Mutating an antibody Fv against a Rheinheimera DUF3861 protein

The starting design was a 233-residue antibody Fv, and the model could not place it on the target with confidence. The target was a DUF3861 domain-containing protein from Rheinheimera sp., possibly just one domain of it. Nothing was tested at the bench: all structures and binding effects here were computed.

Target sequence: MQHHYRVQLQKLDDSAAVLQFDCQNHDDIFAILARSQGKLKLTETEHQALIVGLKLFSEVMMQHRKEELFKEFQPHFKQFIGHLKRTVRGSGPEVSE

Starting design: VH: QVQLRESGPGLVKPSQTLSLTCTVSGDSITNKKYAWNWIRQRPGRGLEWIGYINSLGITNYNPSLRSRIAISLETAKNQLSLRLSSVSAADTAIYYCARTRGHLIEGQVHLAIDFWGQGTLVTVSS VL: DIQMTQSPSSLSASVGDRVTITCRASHNIRSSLNWYQQKPGKAPKLLIYAADNLQSGVPSRFSGSGSRTDFTLTISSLQPEDFAAYYCQQGLIFPWTFGQGTRLEIK

A model of the two together, with the target as the first chain:
Amino acid sequence: MQHHYRVQLQKLDDSAAVLQFDCQNHDDIFAILARSQGKLKLTETEHQALIVGLKLFSEVMMQHRKEELFKEFQPHFKQFIGHLKRTVRGSGPEVSE
Amino acid sequence: QVQLRESGPGLVKPSQTLSLTCTVSGDSITNKKYAWNWIRQRPGRGLEWIGYINSLGITNYNPSLRSRIAISLETAKNQLSLRLSSVSAADTAIYYCARTRGHLIEGQVHLAIDFWGQGTLVTVSS
Amino acid sequence: DIQMTQSPSSLSASVGDRVTITCRASHNIRSSLNWYQQKPGKAPKLLIYAADNLQSGVPSRFSGSGSRTDFTLTISSLQPEDFAAYYCQQGLIFPWTFGQGTRLEIK
């Protein structure tokens, strides 16, 4: 199921620097934020920036995973996401059994 | 002291491209403080925002017109432009260029259109 | 898109009257609501930004109030030069949208 988002980036000064775009994601990003809250030894804003950044980036990368820009990086990203998920669950590295 | 002046042909035939220029004086179009808009007012109707371009060339377009709009900066001439393709009688309007600035108030940015050009009437007719 | 609805669409009032024009947004726009005045044959002019901030050079008889979805423009003592159309505009979400306008006629 695709989730639809509107992203707005506003520079916090008197400038008129605003960007808005609509995008889709296969994940409910708000559900991920709620599940991972307080579990990464980050400030609240660092956590929000990390999760939102990862989900926006990964959705673009998935759609273009065979293209030159992404193909060699994708396995490394997948490993990072696995580590992130383990950290959120509070588990240490998974032991072979 | 900022002044904005729209210029271009007042009559455009259907299916052609409407091209307008806005000349800015009293301020630099590359000033990071500002962004620049096109807005139109069709006969018997209110105001319609067409789009916006910031000093770095980042655009935001009204989705209803997005496929037909191009807004760009010509920094050497201190001008912005509007191209609207495939026009019809529904595009007959007074076209304004306008300046936007931001106000940071209690940690929130509020954008407002603080200066408008005089407007130029464009009629689309055979 | 965020729809902006103004009320009334037109009104007549006498010099010295207190005039109130309302604007309702279809979605919460916080305080990102601007008011413009447009006299016949002229470009719009910014009166109020961010719901209740008076633009430089605008007479103090103009004021704004409201937040979220309901906003008000007030002219405390109407003057003959206030004959104009008035527009609200939300500036939070692109596309920016305007109310349909309120035409103010002076008796």

Binder residues are marked VH or VL and numbered sequentially along each chain, not by an antibody numbering scheme. Each mutant was made from, and compared with, the working design, meaning the best one up to that point.

1. With H103R in CDR-H3 of VH, binding was predicted to improve. The parent, with VH His103, had no reliable placement, whereas VH Arg103 grazed the target's Asp13 and Asp14. A long, positively charged side chain plausibly suited this acidic stretch of loop, although no salt bridge was seen. This mutant became the working design.

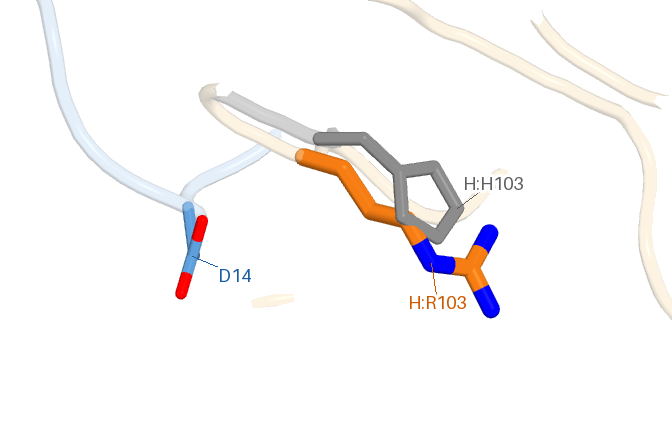
Close-up of VH H103R near target Asp14, with the old side chain in gray, the new one in orange and target residues in blue. Throughout, dashed lines are the polar contacts of just the one model drawn; the text goes by what most predictions agree on, which may be fewer bonds.

2. Introducing F94H into CDR-L3 of VL sharply decreased the predicted affinity. VL Phe94 had rested against the target's Val18 and Gln20, with its backbone hydrogen-bonded to Gln20. With histidine, the complex could no longer be modelled reliably. The smaller, more polar ring probably made a poorer cover for the valine. Phenylalanine stayed.

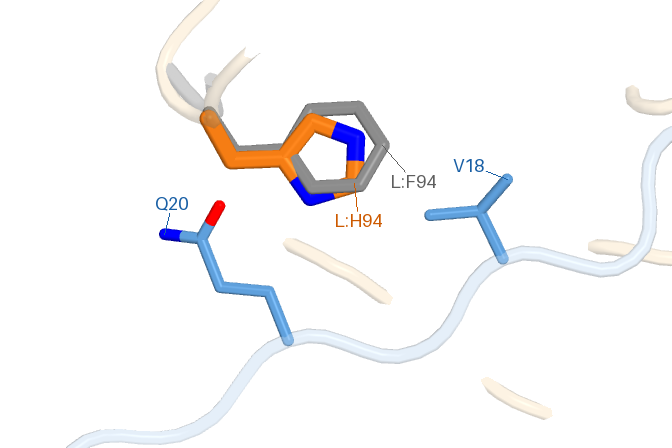
VH-independent view of VL F94H with target Val18 and Gln20, the mutant laid onto the earlier design's pose.

3. When L111E was made in CDR-H3 of VH, modelled binding was severely compromised. VH Leu111 had lain against the target's Ala16 and Val18, and the glutamate mutant found no convincing position. Burying a carboxylate against these nonpolar side chains would cost it its water and offer no partner in return. The mutation was dropped.

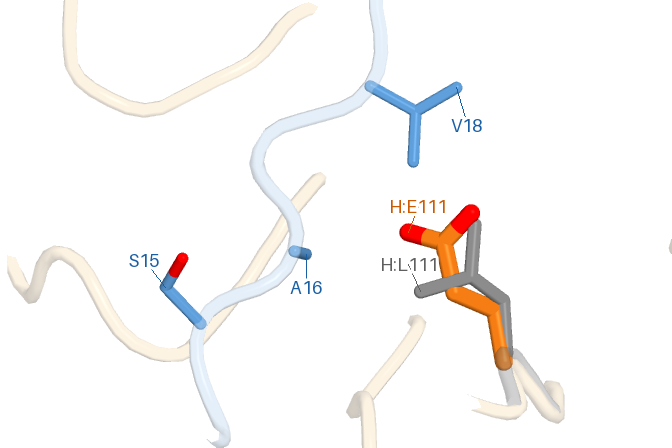
VH L111E with target Ser15, Ala16 and Val18, the mutant superposed on the earlier design's pose.

4. With K32D in CDR-H1 of VH, binding was expected to strengthen. Both lysine and aspartate made the same backbone-to-backbone hydrogen bond with the target's Ala16, so the contacts did not explain the gain. Reversing the charge may have eased repulsion from the target's nearby Lys11. The working design now carried H103R and K32D.

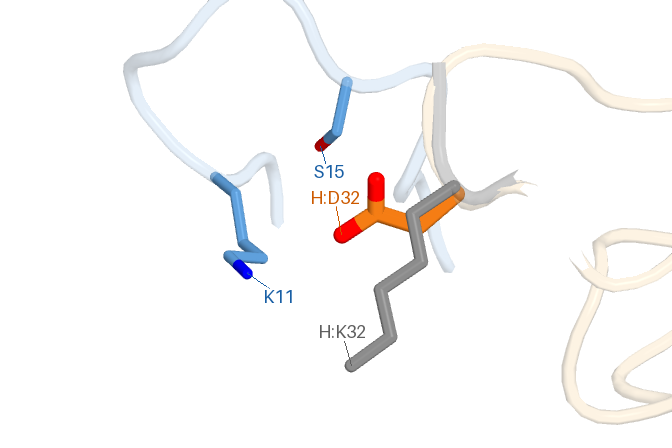
Close-up of VH K32D with target Lys11 and Ser15.

5. Introducing L111D into CDR-H3 of VH greatly lowered the predicted affinity. The leucine had covered the target's Ala16 and Val18, and with aspartate the binder's placement became uncertain. A shorter acid did no better than glutamate had, which suggested that this patch needed a hydrophobic partner. VH Leu111 was retained.

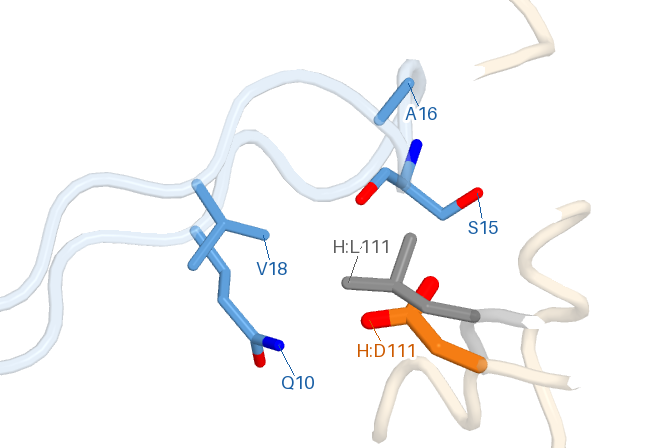
Close-up of VH L111D with target Gln10, Ser15, Ala16 and Val18.

6. Once G102D was made in CDR-H3 of VH, predicted binding was badly impaired. VH Gly102 had skimmed the target's Asp14, Ser15 and Ala16, while the mutant had no dependable binding mode. Aspartate added bulk where there had been no side chain and put a negative charge near an acidic loop, and either could have been responsible. It was discarded.

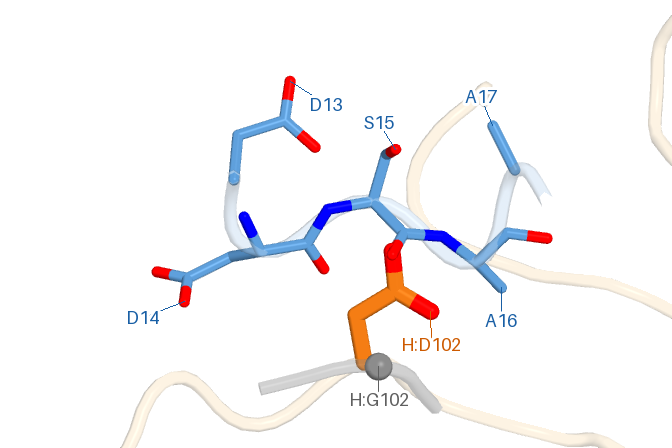
VH G102D with target Asp13, Asp14, Ser15, Ala16 and Ala17, the mutant laid onto the earlier design's pose.

7. With G102H at the same VH position, binding was predicted to weaken greatly. The glycine's light contact with target residues Asp14 to Ala16 again gave way to an uncertain complex. Histidine is not acidic, so charge repulsion could not account for both mutants, and crowding looked more likely. The working design was unchanged.

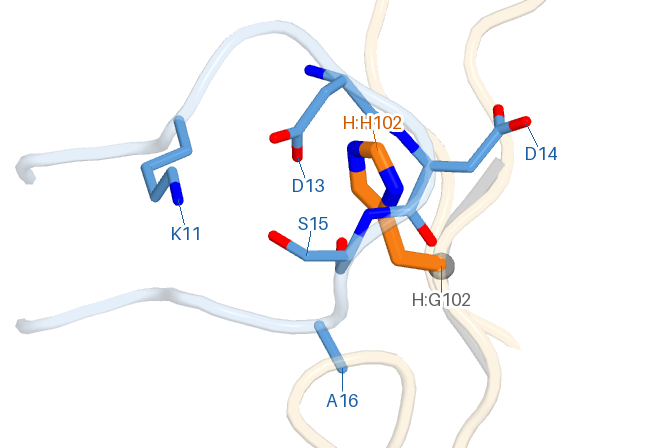
VH G102H with target Lys11, Asp13, Asp14, Ser15 and Ala16, the mutant overlaid on the earlier design's pose.

8. Introducing G102T into VH cut the predicted affinity steeply. Threonine is small and neutral, yet the model could not settle on a placement for this mutant either. The gap between VH Gly102 and the target loop may have been too narrow even for a modest side chain, or CDR-H3 may have needed a backbone shape that favors glycine. Glycine was kept.

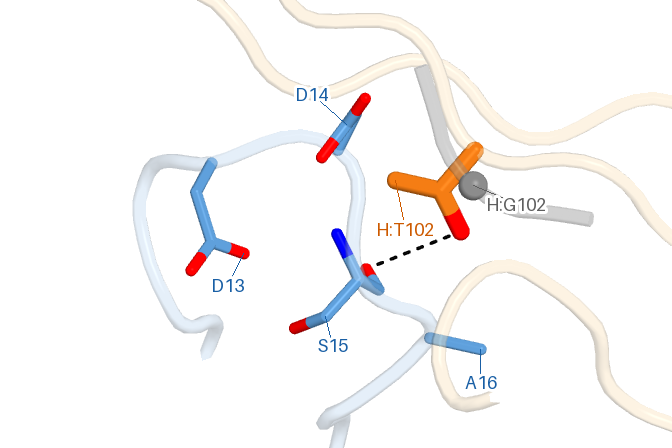
Close-up of VH G102T with target Asp13, Asp14, Ser15 and Ala16.

9. When L104W was made in CDR-H3 of VH, modelled binding was compromised. Like the leucine, VH Trp104 leaned on the target's Leu12 and Asp13 and hydrogen-bonded to Asp14 through its backbone. The contacts therefore gave no reason for the loss, though the large, rigid indole may have fitted less comfortably. It was not carried forward.

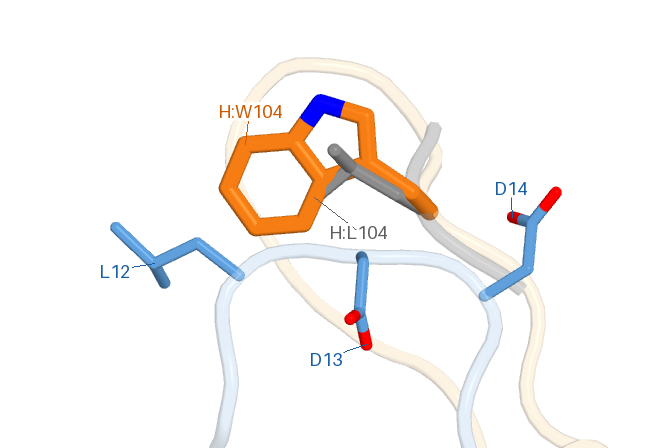
Close-up of VH L104W with target Leu12, Asp13 and Asp14.

10. With R103I in CDR-H3 of VH, binding was expected to weaken. VH Arg103 had brushed the target's Asp13 and Asp14, whereas isoleucine only just reached Asp14. Since arginine had also outperformed histidine, its reach and positive charge seemed useful beside these aspartates, even without close contact. Arginine remained.

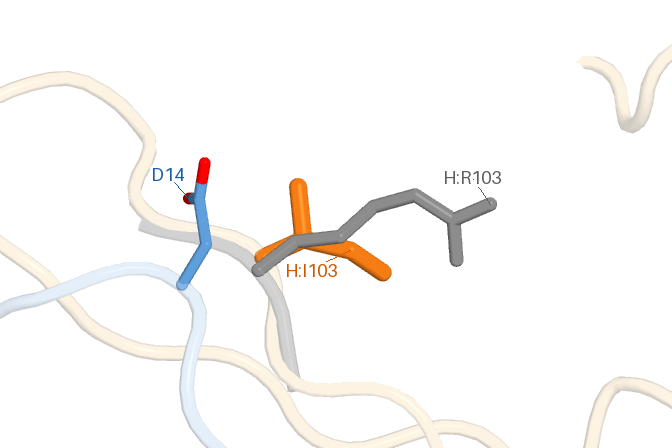
Close-up of VH R103I with target Asp14.

11. Introducing G107E into CDR-H3 of VH decreased the predicted affinity. VH Gly107 had made glancing contact with the target's Leu12, and the glutamate made no lasting contact at all. It may have restricted the turn of CDR-H3, or brought unwelcome negative charge toward the acidic target loop. The mutation was set aside.

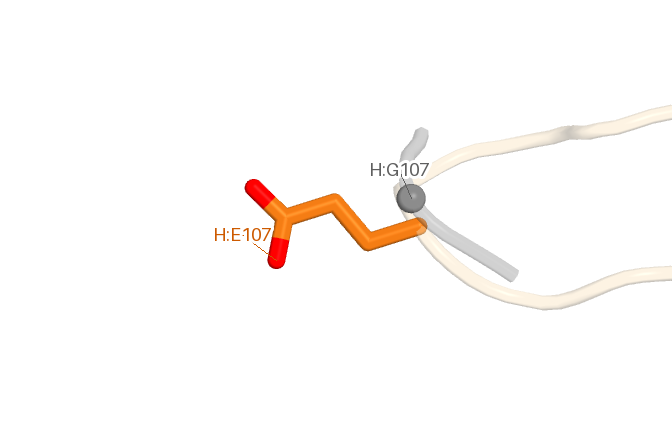
Close-up of VH G107E, with no target residue near enough to be drawn.

12. Once A35K was made in CDR-H1 of VH, predicted binding suffered heavily. VH Ala35 had only lightly met the target's Ala16, but with lysine the binder could not be positioned reliably. As at VH Gly102, a light contact may have marked a tight space, here one unable to hold a long, charged side chain. Alanine stayed.

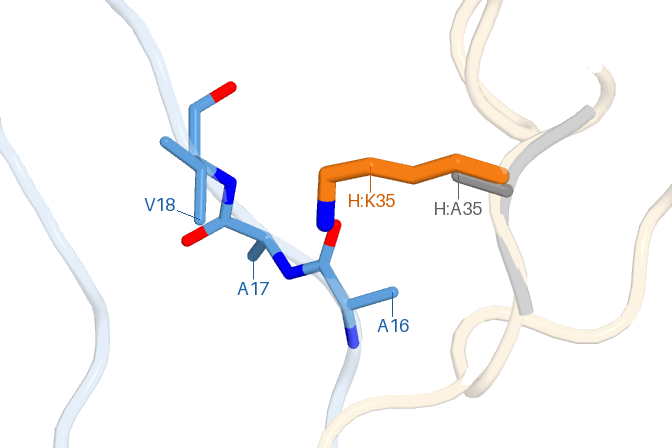
VH A35K with target Ala16, Ala17 and Val18, the mutant laid onto the earlier design's pose.

13. With L104I in CDR-H3 of VH, binding was predicted to decline. Isoleucine still sat against the target's Leu12 and Asp13, but the backbone hydrogen bond to Asp14 was gone. Branching next to the backbone may have shifted the main chain. Tryptophan had kept that bond and still lost ground, so leucine's shape probably mattered as well. VH Leu104 was retained.

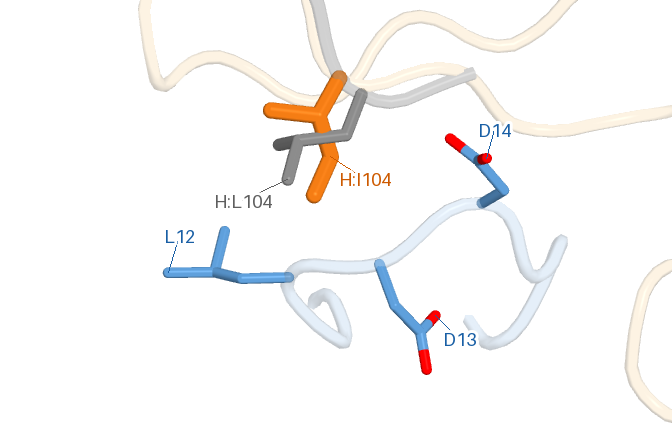
Close-up of VH L104I with target Leu12, Asp13 and Asp14.

14. Introducing V109D into CDR-H3 of VH drastically reduced the predicted affinity. VH Val109 had nestled against the target's Gln10 and Leu12, and the aspartate mutant yielded no trustworthy complex. The likely cause resembled that at VH Leu111: a charged group had replaced a nonpolar one against a hydrophobic target residue. The mutation was dropped.

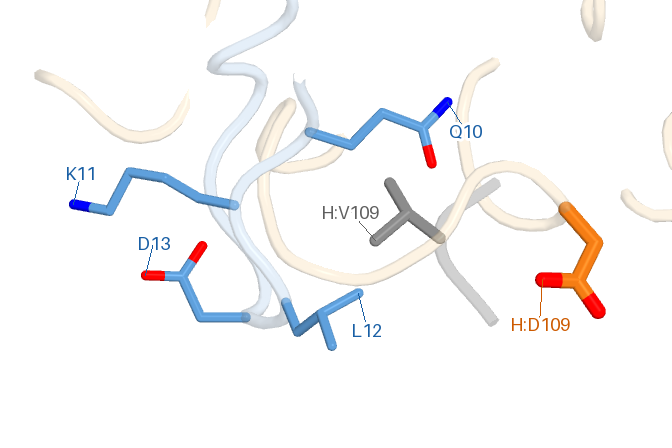
VH V109D with target Gln10, Lys11, Leu12 and Asp13, the mutant superposed on the earlier design's pose.

15. When N60S was made in CDR-H2 of VH, modelled binding was essentially untouched. VH Asn60 had hydrogen-bonded to the backbone of the target's Gln20, while the shorter serine held no consistent contact. That bond apparently contributed little, perhaps because water could satisfy the same groups. With no gain from the change, the working design kept asparagine.

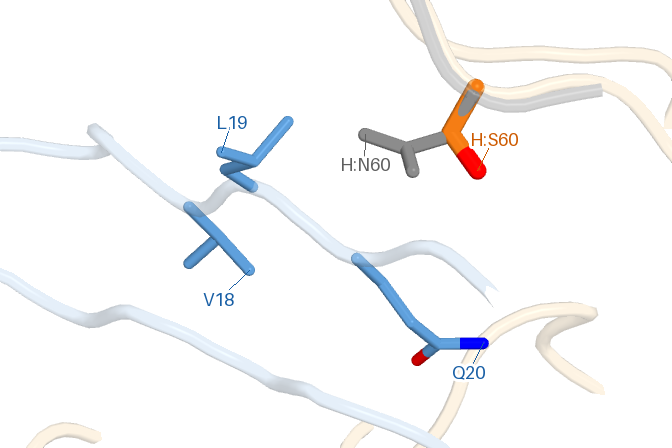
Close-up of VH N60S with target Val18, Leu19 and Gln20.

16. With G102I in CDR-H3 of VH, binding was expected to weaken severely. Glycine had allowed a close approach to the target's Asp14, Ser15 and Ala16, whereas isoleucine left the placement in doubt. Acidic, aromatic, small polar and hydrophobic replacements had now all fared alike, pointing to space or backbone geometry as the constraint. VH Gly102 stayed.

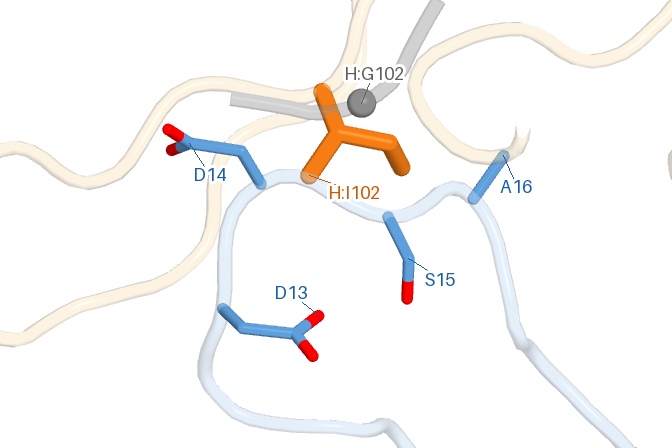
Close-up of VH G102I with target Asp13, Asp14, Ser15 and Ala16.

17. Introducing L56Y into CDR-H2 of VH greatly increased the predicted affinity. VH Leu56 had made no persistent contact, but tyrosine hydrogen-bonded to the target's Lys11 and lay against Ala17. VH Asp32 also gained a salt bridge with Lys11, along with side-chain and backbone hydrogen bonds to the target's Ser15. The tyrosine, offering both a broad ring and a hydroxyl, may have steadied the target loop where the aspartate could engage it. This mutant became the working design.

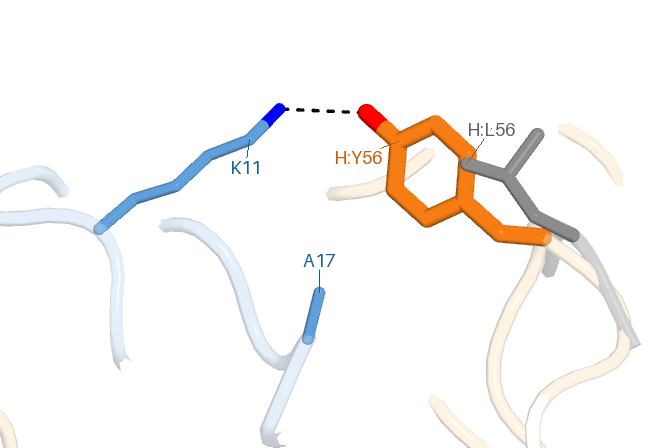
Close-up of VH L56Y with target Lys11 and Ala17.

18. Once V109T was made in CDR-H3 of VH, predicted binding was compromised. In this working design, VH Val109 rested on the target's Leu12. Threonine gave up that contact, lay against Gln10 and bonded to it through its own backbone, and also hydrogen-bonded to the backbones of the target's Lys11 and Asp13. These polar gains apparently did not repay the lost hydrophobic contact, in keeping with the aspartate result. Valine was kept.

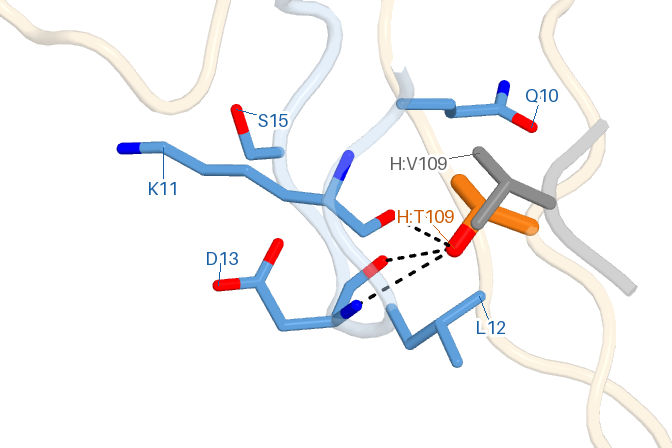
Close-up of VH V109T with target Gln10, Lys11, Leu12, Asp13 and Ser15.

The best design overall was mutant 17, which carried K32D, L56Y and H103R, all in VH. It was predicted to bind far better than the starting design, and its interface was modelled with confidence.

Final design: VH: QVQLRESGPGLVKPSQTLSLTCTVSGDSITNDKYAWNWIRQRPGRGLEWIGYINSYGITNYNPSLRSRIAISLETAKNQLSLRLSSVSAADTAIYYCARTRGRLIEGQVHLAIDFWGQGTLVTVSS VL: DIQMTQSPSSLSASVGDRVTITCRASHNIRSSLNWYQQKPGKAPKLLIYAADNLQSGVPSRFSGSGSRTDFTLTISSLQPEDFAAYYCQQGLIFPWTFGQGTRLEIK

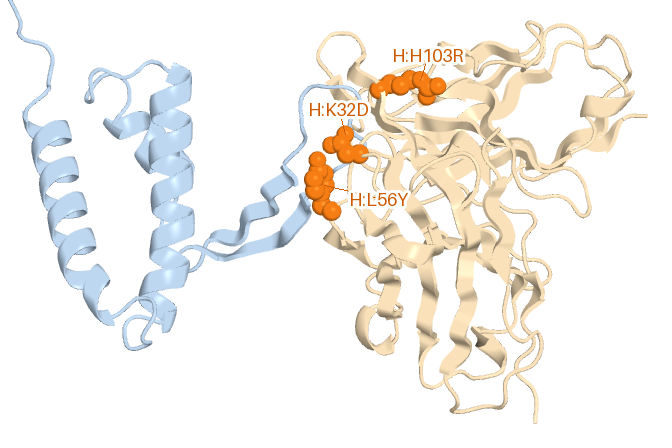
The whole final complex, with the target in pale blue, the binder in pale orange and side chains that differ from the start as orange spheres.

The predictions favored a binder that gripped the target's loop from Gln10 to Val18 and the strand residues beside it. On the polar side, they favored an acid at VH 32 and tyrosine at VH 56, both engaging the target's Lys11. Arginine did best at VH 103, near the target's aspartates, though it was not among the firm contacts of the final complex.

Elsewhere they favored well-fitted hydrophobic side chains: VH Leu104 and Val109 on the target's Leu12, VH Leu111 on Ala16 and Val18, and VL Phe94 on Val18 and Gln20. VH Tyr52 bonded to the target backbone at Ala16 and Val18, VH Asn54 met Ala17, VL Leu92 bonded through its backbone to Gln8, and VL Ile93 met Arg6, but these positions were never varied. VH Asn60 tolerated serine.

The changes to avoid, by these predictions, were charged or polar replacements at the hydrophobic contacts, a bulkier or differently branched residue at VH 104, and larger side chains at VH Gly102, Ala35 and Gly107. Above all, the modelled interface favored keeping the target's Leu12 and Val18 covered and leaving room for its loop, while giving Lys11 polar partners.